# A minibinder on the surface of a DUF7768 domain

The surface this binder covered belonged to a DUF7768 domain-containing protein from Clostridium innocuum. It combined β-strands, a neighbouring helix and the surrounding loops, with nonpolar side chains set among threonines and charged residues. Nothing was tested at the bench: all structures and effects on binding were computed predictions.

The target: MARPLAYITAVWSDEPHEAKEEALRFSRQVYDAGYSPICPILMYMGLLKDNIPKEFKDKQDMSLELLRRCRILVVCGNDTDEAMKTDIAMAKKYHIAATTLEGILTVEGKNKKKS

The starting binder, 80 residues long: DAIEDLLEVYESQGRKFPTNLPDIVGSLVFLGKDGIYEARFLKDGDVTVISFNSGEVTDYTKEEFEEAKAAYEKEVAENQ

In silico complex, binder last:
């Protein structure tokens, strides 16, 4: 059975190296929990420029298209911002369950005894 | 609702919830008045709600949680 898609929402740091390192760590944990991670930070940071209005809009549109196709949304990190609140609101609109990284890892860890 | 969605995900992966340990069987992240919250649902039906903003933790029975949610939604509707 193919892995279900999980959309990763997290704060976009202004420091690209730190943002990508953290996004990679979140994505690996989501993968270890049995999902196929979809992480817009990893996909678009450095690829599309926030200061070019068309590219910013395209990033937002493409991210929402990805979210619509995911089984769940996973809230990662301890910080929050307005973009994250928007992702959570859109997940509710699309009837996609939203959970936390710790919630998934806690349930997965308790039940993981074989593969 | 959201718990049922999470259970479907876990069942499609062939997993079962243990019956002899207190377990979180799912969680729901939602927006409240003051920000982002997580409701952690326990096997016995109780709910623990955690505020991302303050770290405050509140325990509810399932019935208490549904009543609090319904009361909030009614209050919002009356204030529009």
């Amino acid at each position: 059975m193919a892995r279900p898609l999980a959309y990763i929402t997290a704060v976009w740091s202004d420091e690209p190296h730190e943002a990508k390192e953290e996004a990679l760590r979140f994505s690996r944990q989501v993968y270890d929990a049995g999902y196929s991670p979809i992480c817009p930070i990893l996909m678009y940071m450095g690829l599309l420029k926030d200061n070019i209005p068309k590219e910013f809009k395209d990033k937002q549109d493409m991210s929402l298209e990805l979210l619509r196709r995911c089984r769940i949304l996973v809230v990662c990190g301890n910080d929050t911002d307005e973009a994250m609140k928007t992702d959570i609101a859109m997940a509710k609109k699309y009837h996609i369950a939203a959970t936390t990284l710790e919630g998934i890892l806690t349930v997965e860890g308790k039940n993981k005894k074989k593969s | 609702d959201a718990i049922e969605d999470l259970l479907e995900v876990y069942e499609s992966q062939g997993r079962k919830f243990p019956t002899n340990l207190p377990d979180i069987v799912g969680s729901l992240v939602f927006l409240g008045k003051d920000g982002i919250y997580e409701a952690r649902f326990l096997k016995d039906g109780d709910v623990t709600v955690i505020s991302f903003n303050s770290g405050e933790v509140t325990d509810y029975t399932k019935e208490e949680f549904e009543e609090a949610k319904a009361a909030y939604e009614k209050e919002v509707a009356e204030n529009q």

In the starting model, Val29 on the binder's first strand made a backbone hydrogen bond with target Ala98 and nestled among target Val75, Ile88, Ala98, Thr99 and Thr100. Binder Leu31 and Ile36 leaned on the adjacent target helix. A script chose the replacements, and each mutant was built on and compared with the incumbent, the best design up to that point.

## The binder's strands and helices

The first mutant combined Asp5→Glu, Phe17→Tyr, Leu28→Met and Ile36→Pro, and was predicted to be very harmful. Ile36, in the second strand, had rested against target Thr80, Met84, Lys85 and Ile88, while the other three positions made little or no contact. The mutant could not be placed reliably on the target. Proline lacks the backbone NH that strands use for pairing, which made it a plausible but unproven cause.

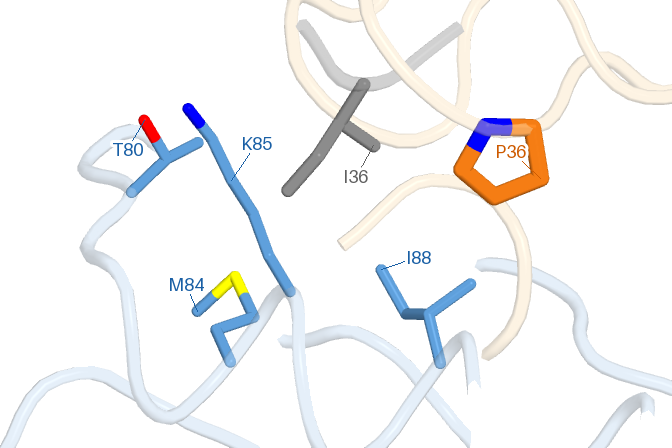
Ile36→Pro on the earlier pose beside target Thr80, Met84, Lys85 and Ile88, with the old side chain gray, the new one orange and target residues blue. Only one of the repeated predictions is pictured each time, with dashes for its possible hydrogen bonds; the text counts only contacts that most of the models share.

Leu6→Ile, Gln13→Tyr, Ser27→Asn and Glu38→Pro came next, with a strongly harmful prediction. Leu6 had touched target Ala97, and Ser27 and Glu38 had hydrogen-bonded to target Thr99 and Thr100, respectively. No trustworthy complex emerged. Proline could not have kept the glutamate's hydrogen bond, though any of the replacements might have contributed.

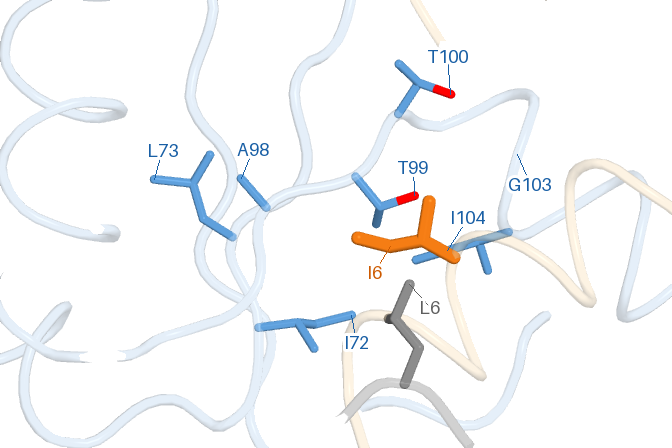
Leu6→Ile on the earlier pose, with target residues including Ile72, Ala98, Thr99 and Ile104.

Together, Arg15→Phe and Asp23→Asn were predicted to be severely harmful. Arg15, in the second helix, had bonded to the backbone of target Ala33, and the loop residue Asp23 had grazed target Lys110. The mutant's position was uncertain, and these sparse contacts did not explain why.

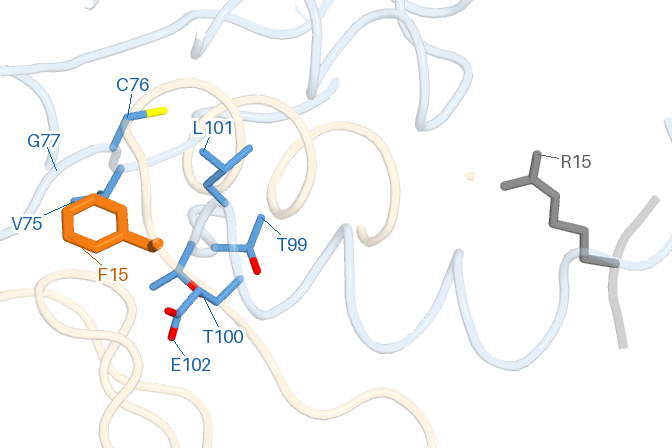
Arg15→Phe on the earlier pose, with target residues including Val75, Thr99, Thr100 and Glu102.

Arg15→Glu, alone, was predicted to be very helpful, and this mutant became the incumbent. The hydrogen bond to target Ala33 disappeared, so it had evidently been dispensable, and the glutamate found no lasting partner. The binder shifted, bringing its Val9 against target Lys92 and drawing its Ile36 away from target Met84. A negative charge may have suited a surface rich in lysine and arginine, although no direct contact established that.

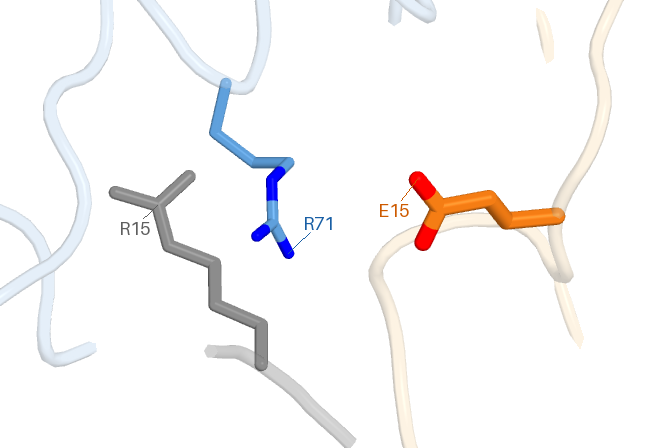
Arg15→Glu near target Arg71, with the old binder laid onto the new pose.

## In and around the first strand

For Phe17→Asn, Pro22→His, Leu28→Lys and Val29→Ile, the predicted effect was very harmful. Of these positions, only Val29 had been closely engaged, pairing with the backbone of target Ala98 and fitting against target Val75, Ile88 and Thr99. The mutant had no dependable docking arrangement. Isoleucine's extra carbon might have crowded this site, but it was not tested separately.

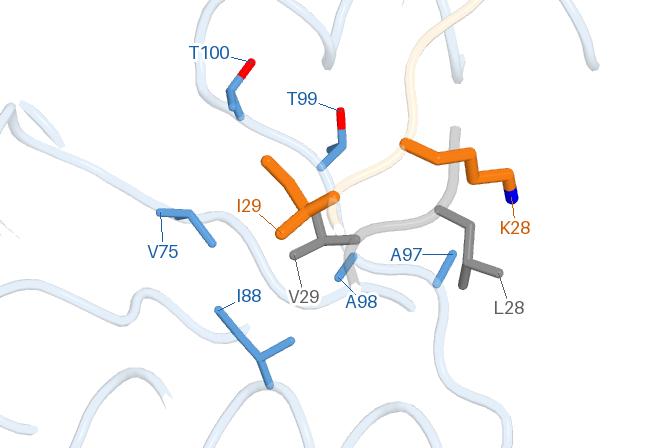
Val29→Ile and Leu28→Lys with target Val75, Ile88 and Ala97 through Thr100.

Pro22→Val with Glu38→Lys gave a strongly harmful prediction. Pro22 had no regular partner in the incumbent, whereas Glu38 lay against target Thr100 and hydrogen-bonded to it. The new complex could not be modelled with confidence. Lysine's side chain cannot accept a hydrogen bond as glutamate's does, which offered one possible explanation.

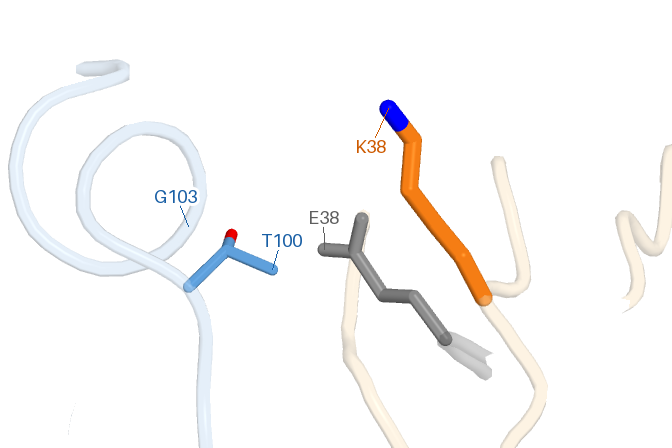
Glu38→Lys on the earlier pose, with target Thr100 and Gly103.

The pairing of Leu21→Thr and Leu28→Val was predicted to be highly harmful. The binder moved, and loop position 21, previously free of the target, now brushed target Val107 and Asn111. Position 28 skimmed target Ala98 both before and after. Such faint contacts left the size of the loss unexplained.

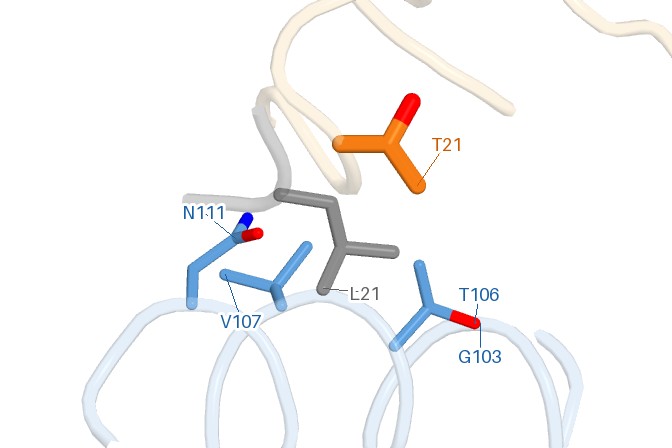
Leu21→Thr with target Gly103, Thr106, Val107 and Asn111.

A single replacement, Phe30→Leu, was predicted to be very harmful. This first-strand phenylalanine had only grazed target Ile88, yet with leucine there the binder found no convincing placement. Perhaps the ring supported the binder's own fold, keeping its neighbours Val29 and Leu31 in position.

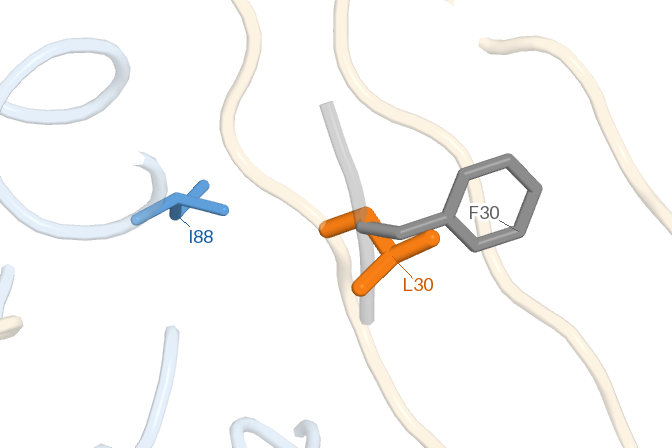
Phe30→Leu on the earlier pose, beside target Ile88.

## The rim of the interface

Gln13→Asn and Leu21→Asn were jointly predicted to be helpful, and both were carried forward. Gln13 had rested on target His95; the shorter asparagine lightly touched target His95, Ile96 and Ala97. Position 21 still had no settled contact, while binder Ile36 regained target Met84. The gain may have reflected a better overall fit and could not be assigned to either replacement.

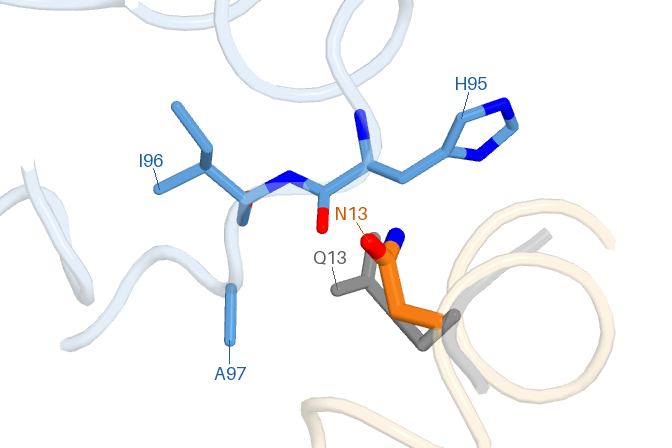
Gln13→Asn with target His95, Ile96 and Ala97.

The prediction for Ser12→Pro was harmful. The serine's glancing contact with target His95 vanished, although binder Leu31 picked up target Ile88. Position 12 lay at the end of the first helix, where proline probably disturbed the backbone hydrogen bonds.

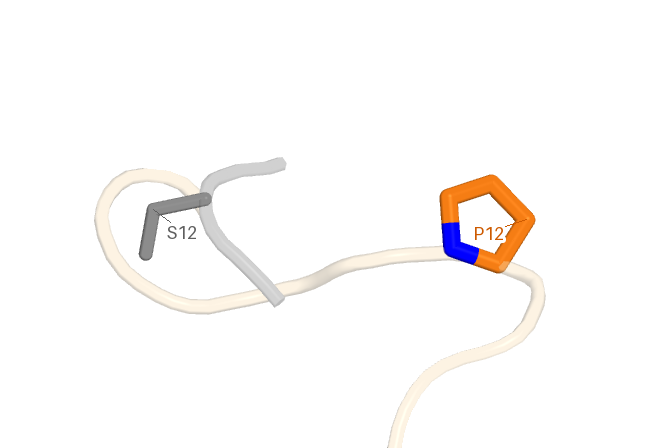
Ser12→Pro, with the old binder laid onto the new pose and no target residue close enough to draw.

Phe52→Met was predicted to be harmless but no improvement, so the incumbent stayed. From its loop, the ring had reached target Val75 and Thr80. Methionine kept only Val75, while binder Leu31 gained target Ile88 and Ala89. A flexible nonpolar side chain apparently served about as well as an aromatic one.

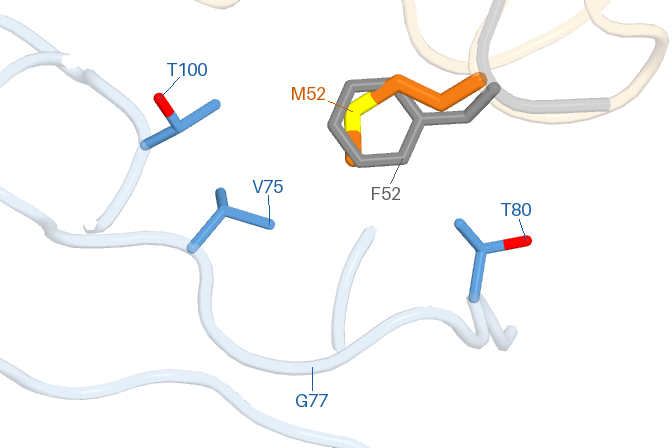
Phe52→Met with target Val75, Gly77, Thr80 and Thr100.

## From the second helix into the first strand

The next mutant carried Lys16→Glu, Pro18→Leu, Ile24→Pro and Gly26→Pro, a set predicted to be helpful, and it took over as incumbent. In the second helix, position 16 lost a faint contact with target Ala97, and position 18 remained unengaged. In the loop, where neither old residue had held the target, Pro24 settled against target Leu105 and Thr106, and Pro26 brushed target Gly103. As the binder shifted, its Ser27 gained a hydrogen bond to target Thr100, and its Leu31 met target Ile88 and Ala89. The prolines may have stiffened the loop in a useful shape, but the credit belonged to the whole set.

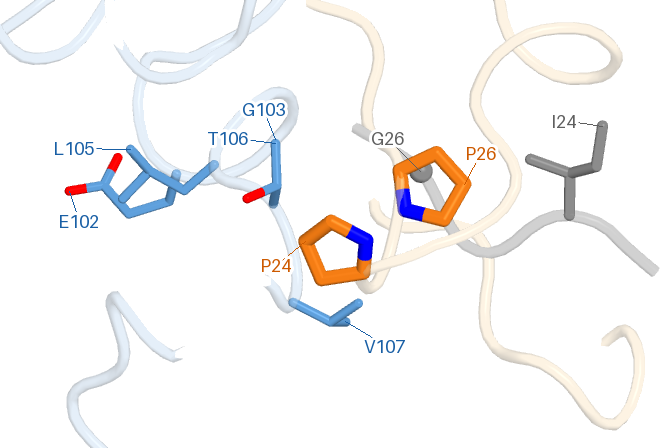
Ile24→Pro and Gly26→Pro with target Glu102, Gly103 and Leu105 through Val107, the old binder laid onto the new pose.

Val29→Tyr was predicted to be severely harmful. Valine had fitted among target Val75, Ile88, Ala98 and Thr99, and with tyrosine no credible complex appeared. The large ring probably could not fit while the backbone stayed paired with target Ala98. A tight space would also be consistent with the earlier mutant containing isoleucine here.

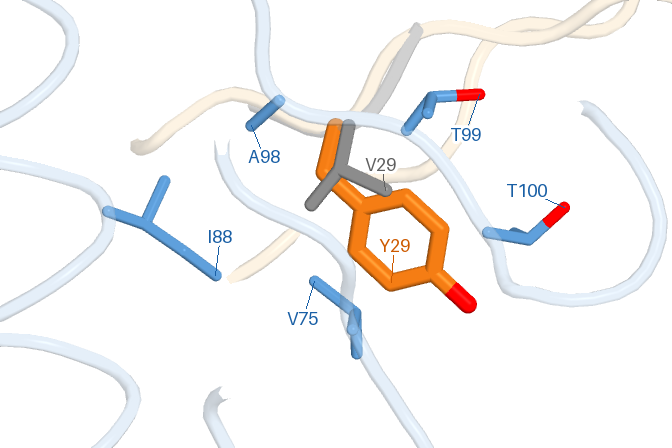
Val29→Tyr with target Val75, Ile88, Ala98, Thr99 and Thr100.

With Thr19→Ala, the predicted effect was harmless, essentially neutral, and the replacement was not kept. Neither side chain engaged the target from this spot in the second helix, so the threonine's hydroxyl presumably had little to contribute.

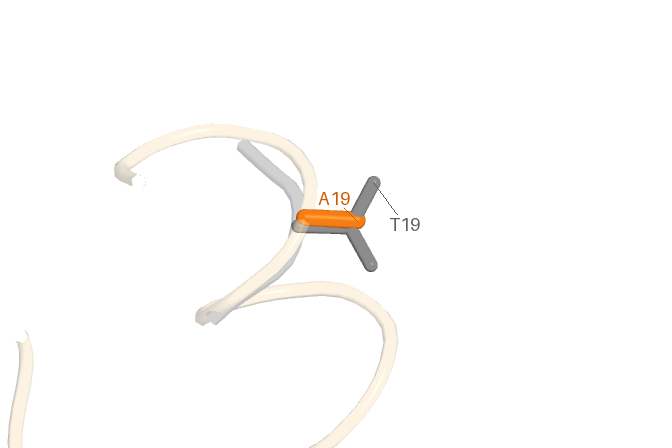
Thr19→Ala, with no target residue near enough to draw.

Pro24→Gly drew a very harmful prediction. Glycine lost the proline's hold on target Leu105 and Thr106. Farther away, the hydrogen bonds from binder Ser12 to target His95 and from binder Ser27 to target Thr100 also went. Removing the ring took away both nonpolar surface and backbone restraint, and the distant losses suggested that this loop helped seat the whole binder.

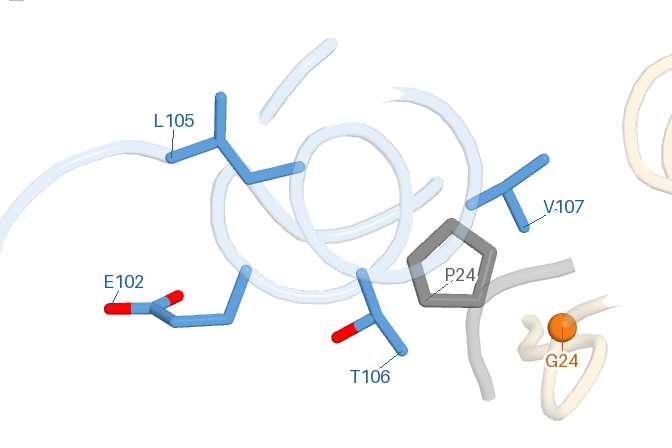
Pro24→Gly with target Glu102, Leu105, Thr106 and Val107.

Next door, Asp23→Ser was predicted to be helpful and entered the incumbent. Aspartate had merely skimmed target Val107. Serine hydrogen-bonded to the backbone of target Gly103 and Leu105 and tucked against target Ile104. Binder Phe17 also reached Ile104, and binder Asn21 bonded to the Gly103 backbone, though binder Pro24 loosened from Leu105. A small, neutral hydroxyl can donate a hydrogen bond to backbone carbonyls that would repel a carboxylate, which likely allowed the closer approach.

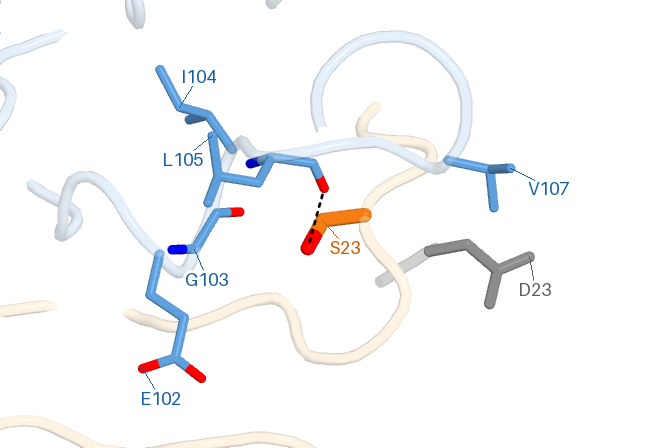
Asp23→Ser with target Glu102 through Leu105 and Val107.

Val25→Ala came out as harmless in the prediction, leaving the incumbent unchanged. Both residues made only passing contact with target Glu102 and Gly103, so valine's extra bulk seemed to matter little in this part of the loop.

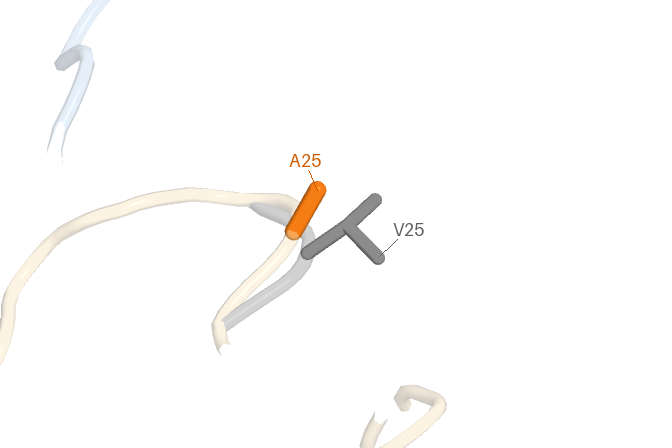
Val25→Ala, with no target residue within drawing distance.

Gly14→Pro, Phe17→Leu, Ser23→Asn and Pro24→Gly were predicted to be harmful in combination. Phe17 had lain against target Ile72, Ala97, Thr99 and Ile104, and Ser23 had bonded to the target backbone; none of the new residues kept a lasting contact. The binder moved, its Ser12 and Asn13 losing their hold on target His95 while its Glu16 formed a salt bridge with target Arg71. That bridge might have softened the loss relative to Pro24→Gly alone, but the two mutants came from different incumbents.

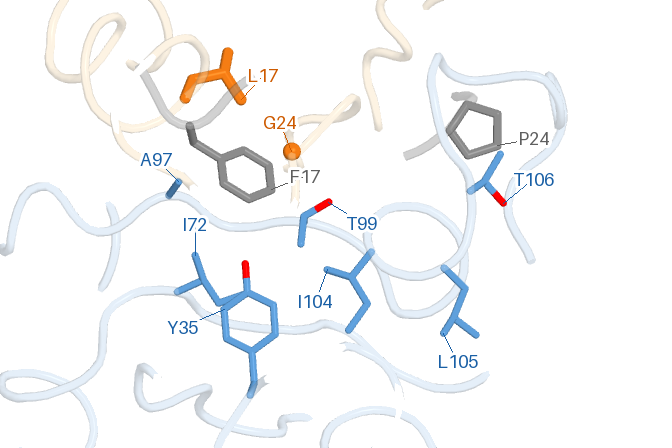
Phe17→Leu and Pro24→Gly with target Tyr35, Ile72, Ala97, Thr99 and Ile104 through Thr106.

## The whole interface

The best design overall was the incumbent formed by Asp23→Ser, which also carried Gln13→Asn, Arg15→Glu, Lys16→Glu, Pro18→Leu, Leu21→Asn, Ile24→Pro and Gly26→Pro. It was predicted to be far better than the start, with a confidently modelled interface.

Its sequence: DAIEDLLEVYESNGEEFLTNNPSPVPSLVFLGKDGIYEARFLKDGDVTVISFNSGEVTDYTKEEFEEAKAAYEKEVAENQ

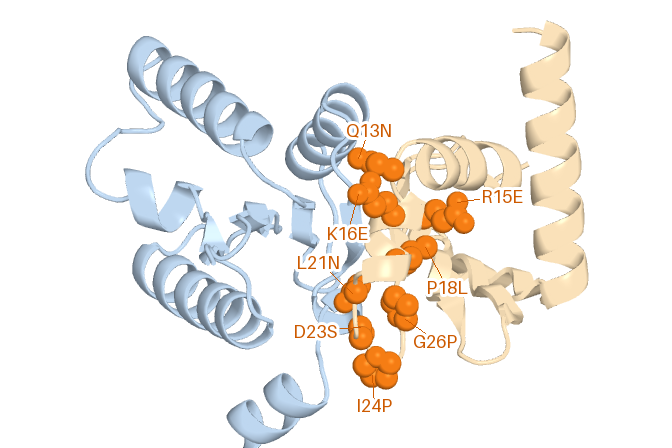
The whole final complex, with the target pale blue, the binder pale orange and side chains that differ from the start as orange spheres.

The predictions favored a binder that paired its first strand with target Ala98 and placed a compact valine at position 29, against target Val75 and Ile88. Around it, the binder's nonpolar Leu31 and Ile36 covered the target helix near Lys85 and Ile88, while its polar Ser27 and Glu38 hydrogen-bonded to the target's strand threonines. Position 30 did far better with phenylalanine than leucine, whereas position 52 accepted methionine.

On one flank of the final model, binder Glu8 formed a salt bridge with target Lys92, and the small polar Ser12 and Asn13 engaged target His95. On the other, the aromatic binder Phe17 met target Ile104, and the predictions favored serine at 23 to reach the target backbone, with a rigid proline at 24. They also preferred glutamate to arginine at 15, despite its lack of a partner.

The things to avoid, by these predictions, were a bulky ring at 29, glycine at 24, proline at 12 and, less certainly, proline in the second strand. The favored binder had undisturbed strands, a snug nonpolar centre and a restrained loop offering a small hydrogen-bond donor to the target's backbone.